Edits to a minibinder against a helix-turn-helix transcriptional regulator

The target is a helix-turn-helix transcriptional regulator from Actinomycetes.

Target sequence: MSSSALIAERADVTPPARVAPLVARYSGYRYEGLPAGTHRGLPSQYVTVVLSLGKPTRTTQPGRDSDATGFAALAGGMHTRPVLIEHDGDQYGVQLDLTPRGVRTLLGMPAGELSSTVVPLDGLLRTRAGELIERLAESASWPARFAVLDEVLSRDAGRPGAPSDEVRHAWELITRNAGLVRVADIAAEVGWSRRHLAARFTAEYGLTPKEAARVVRFQRSKRLLSRPDRPALAEVAAVCGFYDQAHLAREWNELCGCPPSAWLTGEDLPFIQDGGEDAVGR

Starting binder sequence: MTAAEEIIAVVREHLGAEAADEAEPYLRRFFADNAINPDTHLVTILYRVRLPDGGSRSLRFRFRPGDRIVYWLWERRPDYVVAILEAR

The predicted pose of the binder on its target:
């Protein structure tokens, strides 16, 4: 008989221009037949919203290895320790990658308010989480579901509040340069002391400038390692701005909870859920 | 040839006729149910079979509708990972 054990589908889209500044990506996914287990929600530069279309998504808080909680809809703030996601082999839902601007415009708070925590989405978005999930469930089509998100998020955006230009510019220097900037240079460019920059930046984003740079470098290393033609670890370290392979491994141990080699030998989800290299590469 | 038929053919070539026959109804339904916009969607489909030694052989298809389907074929065994990239 067949030895096939897994069918997984995923559709990723960059939202239209009216939403893309707020939400960098929608990801629809349905996984069936995975071995029951745990996989890692890894640090990123986004606040993650997950809307379950099946069973609740069970996650720990960042850095915890037990006491997972089930969420029909969740918002996960930016973090520097992994979130553990427990599952019984079936997962079905939609993930939204909110930019810091998206957090302010859609949720009415700076991203830093959600720092290092996973919370229910209820009460954060203007549209009730249950209503949004019901609308997404009305169609089996990913394009139709994404059109619902486009409509709801466009309508619900517009909450007031913005960081100063200096804080926003500092974020852009880090993210646009793949984390390859020195904090001292950022502070100088915006005309602030390092201490003042760290305070204002952390209040807005929930990460220090140094932590944000670490997360962005980590994300790039994950993308390179997810490619079928991945470079050797020493080359990944050099390209992504780690001092050497040992430094890369230490950063992975902190941010991911295991070294890159262990992650690469792990389960299917590193190649599916985090969206490894897309077909067009970047 | 449709995207579903192309993917089924690749599964048959690399994973065998039984795997392709099992995958076919799922793939046909997926594409029938999803009117995928070629300008905005990146689709990923993963199909895997287990090997007798406890390892696995996997195909991951990644594409925008209307574009060439890119796939990755790899095996995972207790002591190594082999990955093969092909484009059509």
């Amino acid at each position: 008989m067949s030895s096939s054990a897994l069918i997984a589908e995923r559709a990723d889209v960059t939202p239209p221009a009216r939403v893309a500044p707020l939400v960098a990506r929608y990801s629809g996914y349905r996984y069936e037949g995975l071995p029951a287990g745990t996989h890692r929600g890894l640090p990123s530069q986004y606040v993650t919203v997950v809307l379950s279309l099946g069973k609740p998504t069970r996650t720990t808080q960042p850095g915890r290895d037990s006491d997972a909680t089930g969420f029909a809809a969740l918002a996960g703030g930016m973090h520097t320790r992994p979130v553990l996601i427990e599952h019984d082999g079936d997962q079905y839902g939609v993930q939204l990658d909110l930019t810091p601007r998206g957090v302010r415009t859609l949720l009415g708070m700076p991203a830093g308010e959600l720092s290092s925590t996973v919370v229910p989405l209820d009460g954060l978005l203007r549209t009730r989480a249950g209503e949004l999930i019901e609308r997404l469930a009305e169609s089996a089509s990913w394009p139709a579901r994404f059109a619902v998100l486009d409509e709801v998020l466009s309508r619900d955006a517009g909450r007031p509040g913005a960081p100063s230009d200096e804080v926003r510019h500092a974020w852009e220097l880090i993210t646009r340069n793949a984390g390859l900037v020195r904090v001292a240079d950022i502070a100088a460019e915006v005309g602030w002391s390092r201490r003042h920059l760290a305070a204002r930046f952390t209040a807005e984003y929930g990460l220090t400038p140094k932590e944000a740079a670490r997360v962005v470098r980590f994300q790039r290393s994950k993308r390179l390692l997810s490619r079928p033609d991945r470079p050797a670890l020493a080359e990944v370290a050099a390209v992504c701005g780690f001092y050497d392979q040992a430094h890369l491994a230490r950063e992975w141990n902190e941010l991911c909870g295991c070294p890159p080699s262990a992650w690469l030998t792990g389960e299917d989800l590193p190649f599916i859920q985090d969206g490894g290299e897309d077909a067009v590469g970047r | 040839m449709t995207a579903a038929e192309e993917i089924i053919a690749v599964v048959r070539e690399h994973l065998g006729a039984e795997a392709a026959d099992e995958a076919e109804p799922y793939l046909r339904r997926f594409f029938a149910d999803n009117a995928i916009n070629p300008d905005t969607h990146l689709v990923t489909i993963l199909y895997r079979v287990r090997l007798p030694d406890g390892g696995s052989r996997s195909l991951r298809f990644r594409f925008r509708p209307g574009d060439r389907i890119v796939y990755w074929l790899w095996e995972r065994r207790p002591d190594y990972v082999v990955a093969i990239l092909e484009a059509r």

Nothing here is measured in a laboratory: the structures and the effect of every edit are computed predictions.

1. The first step puts proline in place of Arg62, a residue on the binder's second strand that hydrogen-bonds to the backbone of target Gly275 and Gly276. The edit is computed to be strongly unfavorable, and the starting design remains the current lead. No reliable bound arrangement emerges. Proline cannot donate those hydrogen bonds, and its ring probably distorts the strand as well.

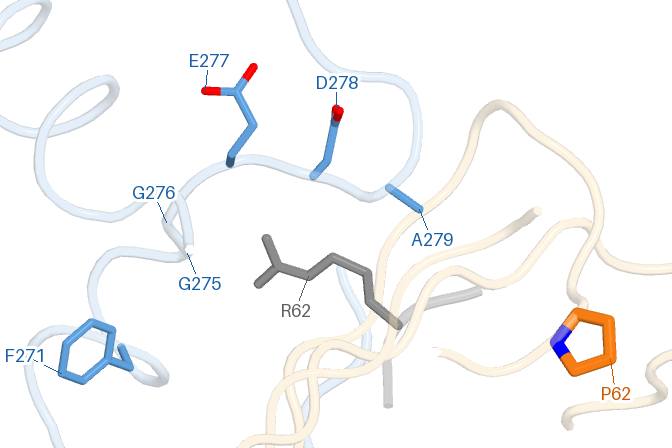
Proline (orange) in place of Arg62 (gray), with the variant laid onto the earlier pose near target Gly275 and Gly276 (blue). Each close-up shows one of several predicted models, with close polar atoms joined by dashes; the text counts only contacts that most of the models share.

2. The binder's second helix receives glutamine in place of Glu18, which rests against target Ser2. The variant ranks level with the current lead and is set aside. Gln18 only grazes target Ser4, suggesting that neither the charge nor the Ser2 contact matters much.

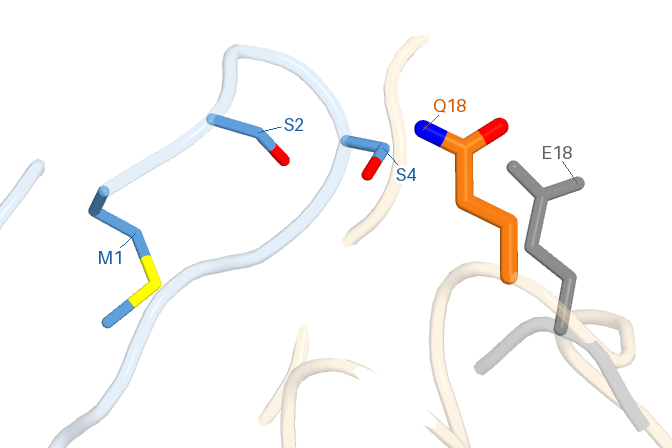
Glutamine in place of Glu18, with target Met1, Ser2 and Ser4.

3. Two edits come together: proline in place of Arg60 on the second strand and lysine in place of Arg76 on the third. The arginines hydrogen-bond to the target backbone at Phe271 and Thr265, respectively. The calculation heavily disfavors the pair, which is dropped. The binder can no longer be placed with confidence. A proline within a strand is the likelier cause, though this step does not separate the edits.

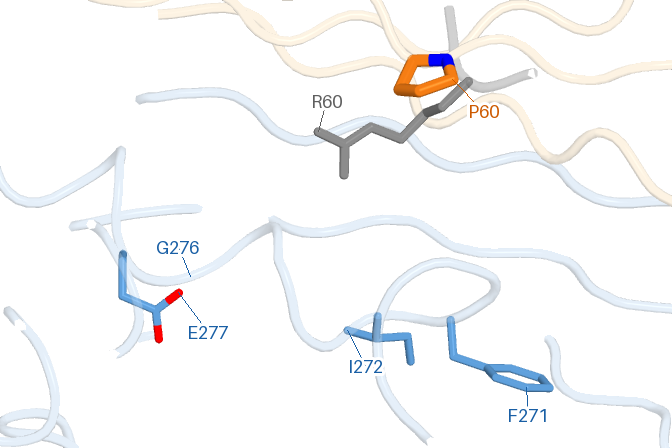
Proline in place of Arg60, with target Phe271, Ile272, Gly276 and Glu277.

4. On the fourth strand, glycine goes in place of Tyr80, which has no consistent contact with the target. This variant outperforms the starting design in silico and becomes the current lead. Gly80 merely brushes target Thr265, but contacts shift elsewhere. Binder Ile36 meets target Pro143, binder Trp72 meets target Phe271, and binder Arg48 gains a backbone hydrogen bond with target Ala5, while some packing against target Asp268 and Pro228 is lost. Removing the bulky ring may let the binder settle differently.

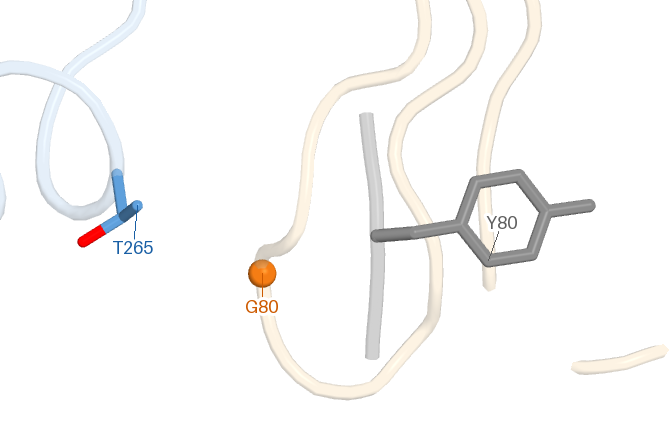
Glycine in place of Tyr80, with the old binder laid onto the new pose near target Thr265.

5. Next comes isoleucine in place of Asn34, a loop residue that lies against target Ser141 and Pro143 and hydrogen-bonds to the backbone of target Trp142. The design ranks far lower and is not kept. Ile34 retains only a slight touch on Pro143, and the recently gained contacts with target Ala5 and Phe271 disappear. The site probably needs the amide's hydrogen bond, which a hydrocarbon side chain cannot supply.

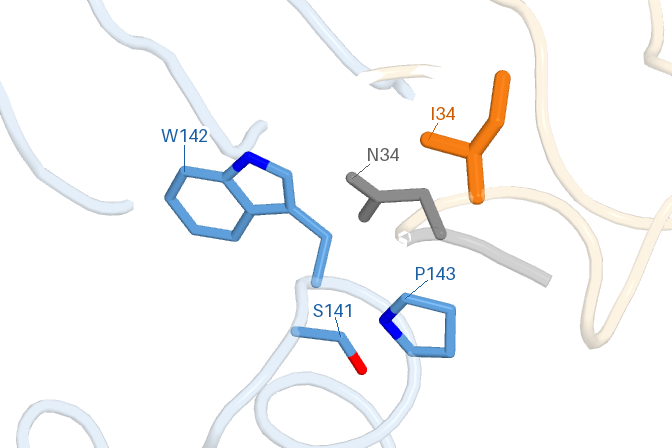
Isoleucine in place of Asn34, with target Ser141, Trp142 and Pro143.

6. This step combines histidine in place of Asp33 with serine in place of Leu46. Asp33, on the second helix, skims target Ala140 and Ser141. Leu46, on the first strand, pairs through its backbone with target Ala8 and leans on target Ile272. The combination is expected to hurt greatly and is discarded. His33 still skims Ser141, while Ser46 keeps the backbone bond but trades Ile272 for target Phe271. Lost hydrophobic bulk is a plausible cause, although the histidine may contribute.

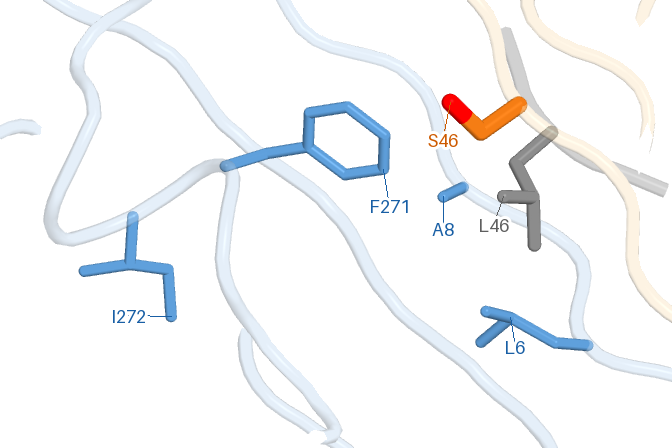
Serine in place of Leu46, with target Leu6, Ala8, Phe271 and Ile272.

7. Methionine in place of Leu51, on the first strand, accompanies glutamate in place of Gly54, on the second. Neither original residue holds a lasting contact with the target. The variant underperforms in silico, so the current lead stands. The new residues make no lasting contact either. Binder Arg48 loses its bond with target Ala5 and binder Arg60 gains packing on target Phe271, but these shifts do not clearly explain the result.

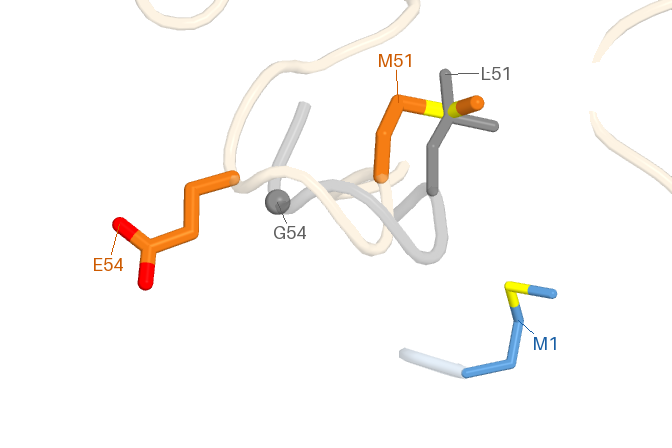
Methionine in place of Leu51 and glutamate in place of Gly54, with target Met1.

8. The first strand takes tyrosine in place of Leu42, which shares a backbone hydrogen bond with target Asp12 and touches target Ala279. The edit is computed to be about neutral and is not adopted. Tyr42 keeps the bond and loses the Ala279 contact. Strand pairing uses main-chain atoms, which may explain why a different side chain is tolerated.

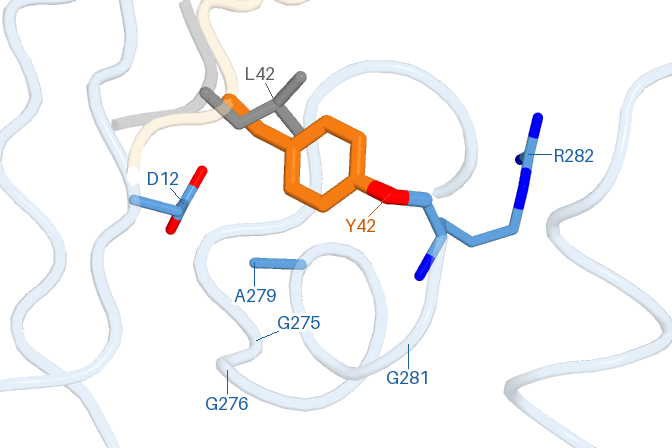
Tyrosine in place of Leu42, with target Asp12, Ala279 and Arg282.

9. Threonine is tried in place of Leu46, the binder's partner for target Ala8 and Ile272. The calculation disfavors it, and leucine stays. Thr46 preserves the backbone bond with Ala8 but no longer reaches Ile272, and no other contact changes. This points to a role for leucine's longer, nonpolar side chain beyond strand pairing.

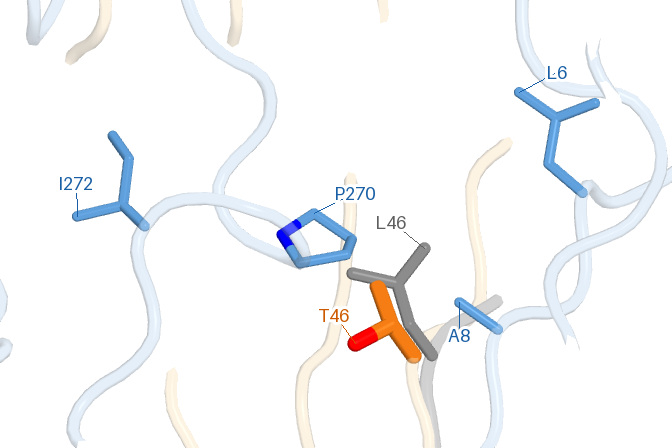
Threonine in place of Leu46, with target Leu6, Ala8, Pro270 and Ile272.

10. Isoleucine in place of Tyr26 is paired with tyrosine in place of Leu42. From the second helix, Tyr26 hydrogen-bonds to target Glu9, while Leu42 contacts target Asp12 and Ala279. The pair ranks lower and is left behind. Ile26 rests on target Leu6 with no bond to Glu9, and Tyr42 still pairs with Asp12. Since Tyr42 alone is neutral, the loss of Tyr26, with its ring and hydroxyl, probably accounts for the decline.

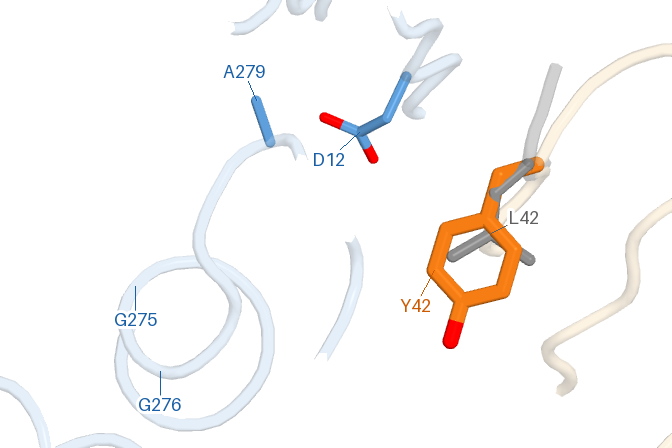
Tyrosine in place of Leu42, with target Asp12, Gly275, Gly276 and Ala279.

11. Here the edits are aspartate in place of Thr40 and glutamine in place of Leu46. Thr40 sits in a loop in light contact with target Asp12, Val13 and Thr14, and Leu46 lies against target Ile272. Together they are computed to be unfavorable, and neither is retained. Asp40 stays peripheral. Gln46 keeps the bond with target Ala8 but moves to target Phe271, and binder Arg76 loses a salt bridge with target Asp268. The aspartate may share the blame, but every polar replacement of Leu46 has given up Ile272.

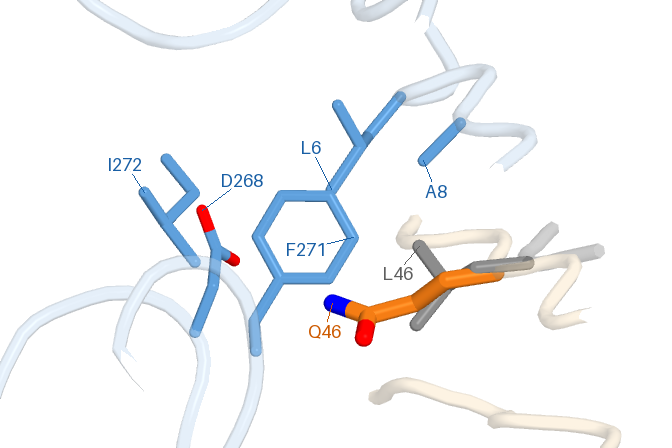
Glutamine in place of Leu46, with target Ala8, Asp268, Phe271 and Ile272.

12. Leucine in place of Asn37 arrives with lysine in place of Leu42. Asn37 is a loop residue without a regular target partner, and Leu42 contacts target Asp12 and Ala279. The calculation strongly favors this variant, which becomes the current lead. Leu37 and neighboring Pro38 now press on target Pro143, taking over from binder Ile36, while Lys42 keeps only the backbone bond. Covering the nonpolar proline ring is a plausible source of the gain, though this step alone cannot assign credit.

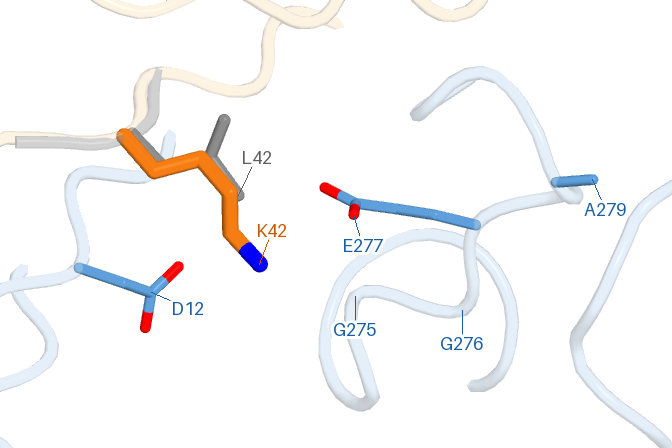
Lysine in place of Leu42, with target Asp12, Glu277 and Ala279.

13. In the binder's loop, aspartate goes in place of Ile36, now only glancing off target Pro143. The ranking hardly moves, and the current lead is unchanged. Asp36 makes the same faint contact, so the position seems peripheral enough to accept a charge.

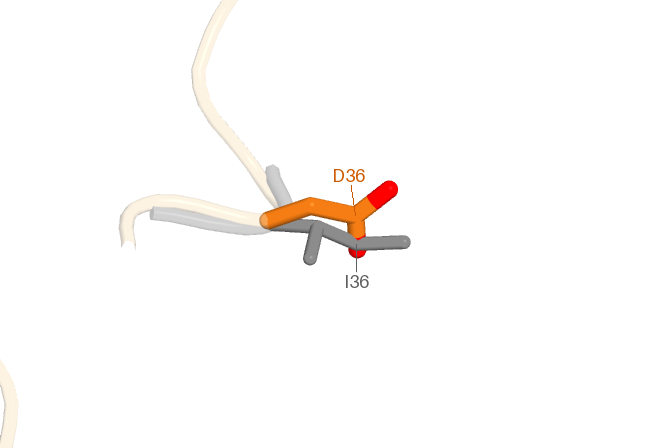
Aspartate in place of Ile36, with no target residue near enough to draw.

14. This step brings arginine in place of Phe30 and leucine in place of Ile36. Phe30, on the second helix, lies against target Glu9, and Ile36 grazes target Pro143. The variant underperforms by a wide margin in silico and is rejected. Arg30 adds a salt bridge with Glu9, but Leu36 loses touch with the target and binder Asn34 loses its bond to target Trp142. As position 36 tolerates aspartate, arginine is the likelier cause, though it is not isolated. A new charge pair may not repay the loss of an aromatic ring and a nearby hydrogen bond.

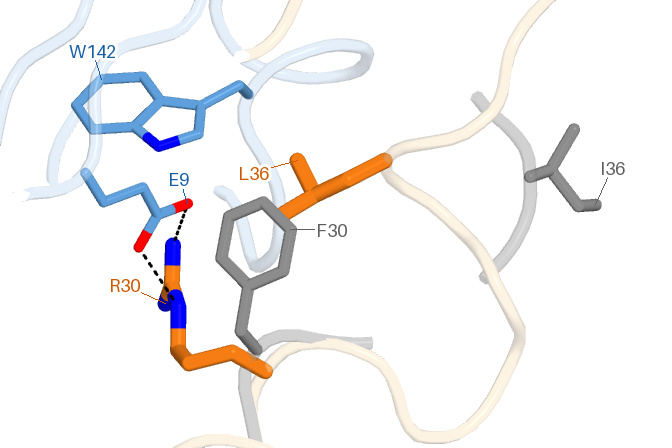
Arginine in place of Phe30 and leucine in place of Ile36, with target Glu9 and Trp142.

15. The third strand receives methionine in place of Val70, which touches the target's last residue, Arg282. The edit is expected neither to help nor to hurt, and valine stays. Met70 has no persistent target contact, suggesting that this touch on the chain end is dispensable.

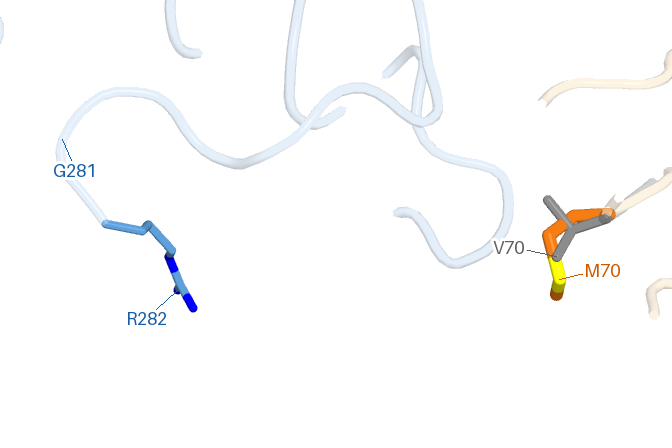
Methionine in place of Val70, with target Gly281 and Arg282.

16. Leucine returns in place of Lys42, whose only contact is the backbone bond with target Asp12. The two designs rank about equally, so the current lead keeps lysine. Leu42 holds the same bond and adds packing on target Gly276. Because undoing the lysine edit costs little, Leu37 appears responsible for the gain in step 12.

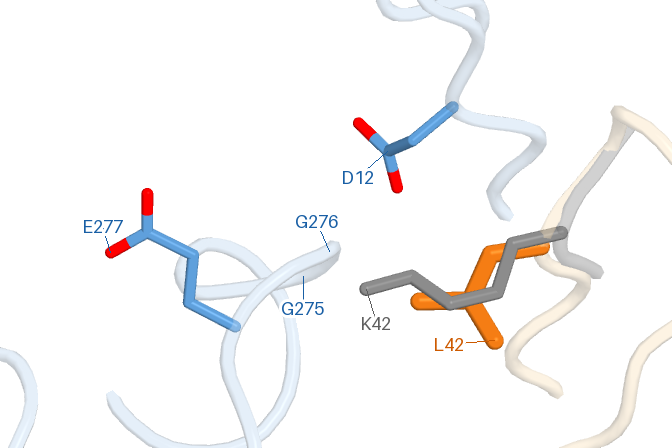
Leucine in place of Lys42, with target Asp12, Gly275, Gly276 and Glu277.

17. Asparagine in place of Glu22 is combined with lysine in place of Arg76. Glu22, on the second helix, brushes target Ser2 and Ala5, and Arg76 forms a salt bridge with target Asp268. The calculation shows no clear preference, and neither edit is carried forward. Asn22 makes no stable contact, while Lys76 preserves the bridge and bonds to the backbone of target Thr265. Either positive side chain seems to serve, which further implicates proline in step 3.

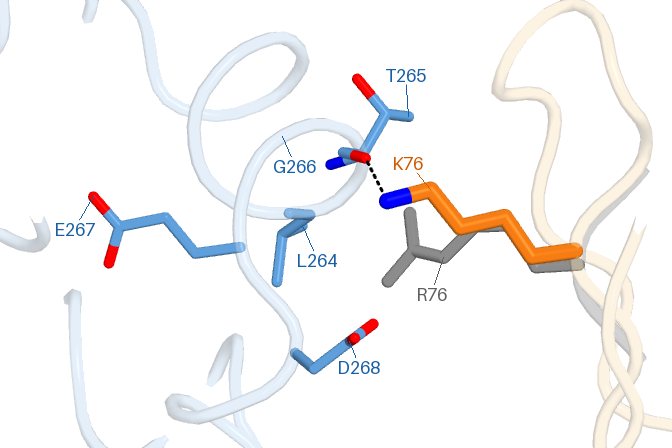
Lysine in place of Arg76, with target Thr265, Glu267 and Asp268.

The best design overall comes from step 12 and carries leucine in place of Asn37, lysine in place of Leu42 and glycine in place of Tyr80. It ranks far higher than the start, and its interface is predicted with confidence.

Final binder sequence: MTAAEEIIAVVREHLGAEAADEAEPYLRRFFADNAILPDTHKVTILYRVRLPDGGSRSLRFRFRPGDRIVYWLWERRPDGVVAILEAR

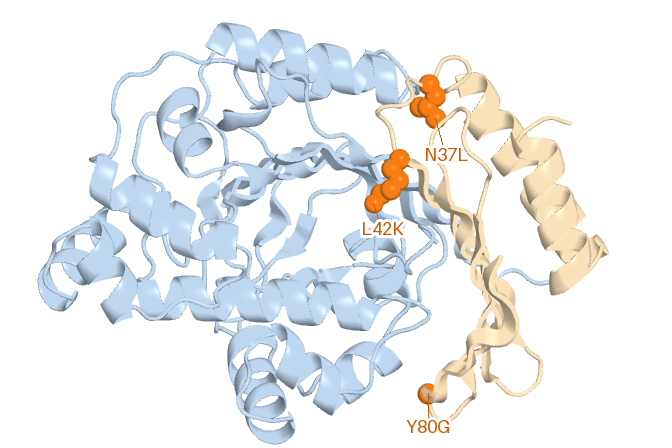
The final complex, with the target pale blue, the binder pale orange and the side chains that differ from the start as orange spheres.

The predictions favor a binder whose first strand pairs with the target's N-terminal strand, joining binder positions 42, 44, 46 and 48 to target Asp12, Arg10, Ala8 and Leu6. Position 46 does best with nonpolar leucine against target Ile272, whereas position 42 accepts leucine, tyrosine or lysine. Alongside, the binder's aromatic Tyr26 and Phe30 appear to suit target Ile7 and Glu9.

At a second patch, the predictions favor asparagine at binder position 34, bonding to the backbone of target Trp142, and a hydrophobic leucine at 37, covering target Pro143. Near the target's C-terminal region they prefer glycine to tyrosine at binder position 80. Binder Arg60 and Arg62 reach the target backbone there, and either arginine or lysine at 76 pairs with target Asp268. The changes to avoid, by the same predictions, are proline in the second strand, polar residues at 46, a side chain unable to hydrogen-bond at 34, and probably the loss of either aromatic ring at 26 or 30, even in exchange for a salt bridge.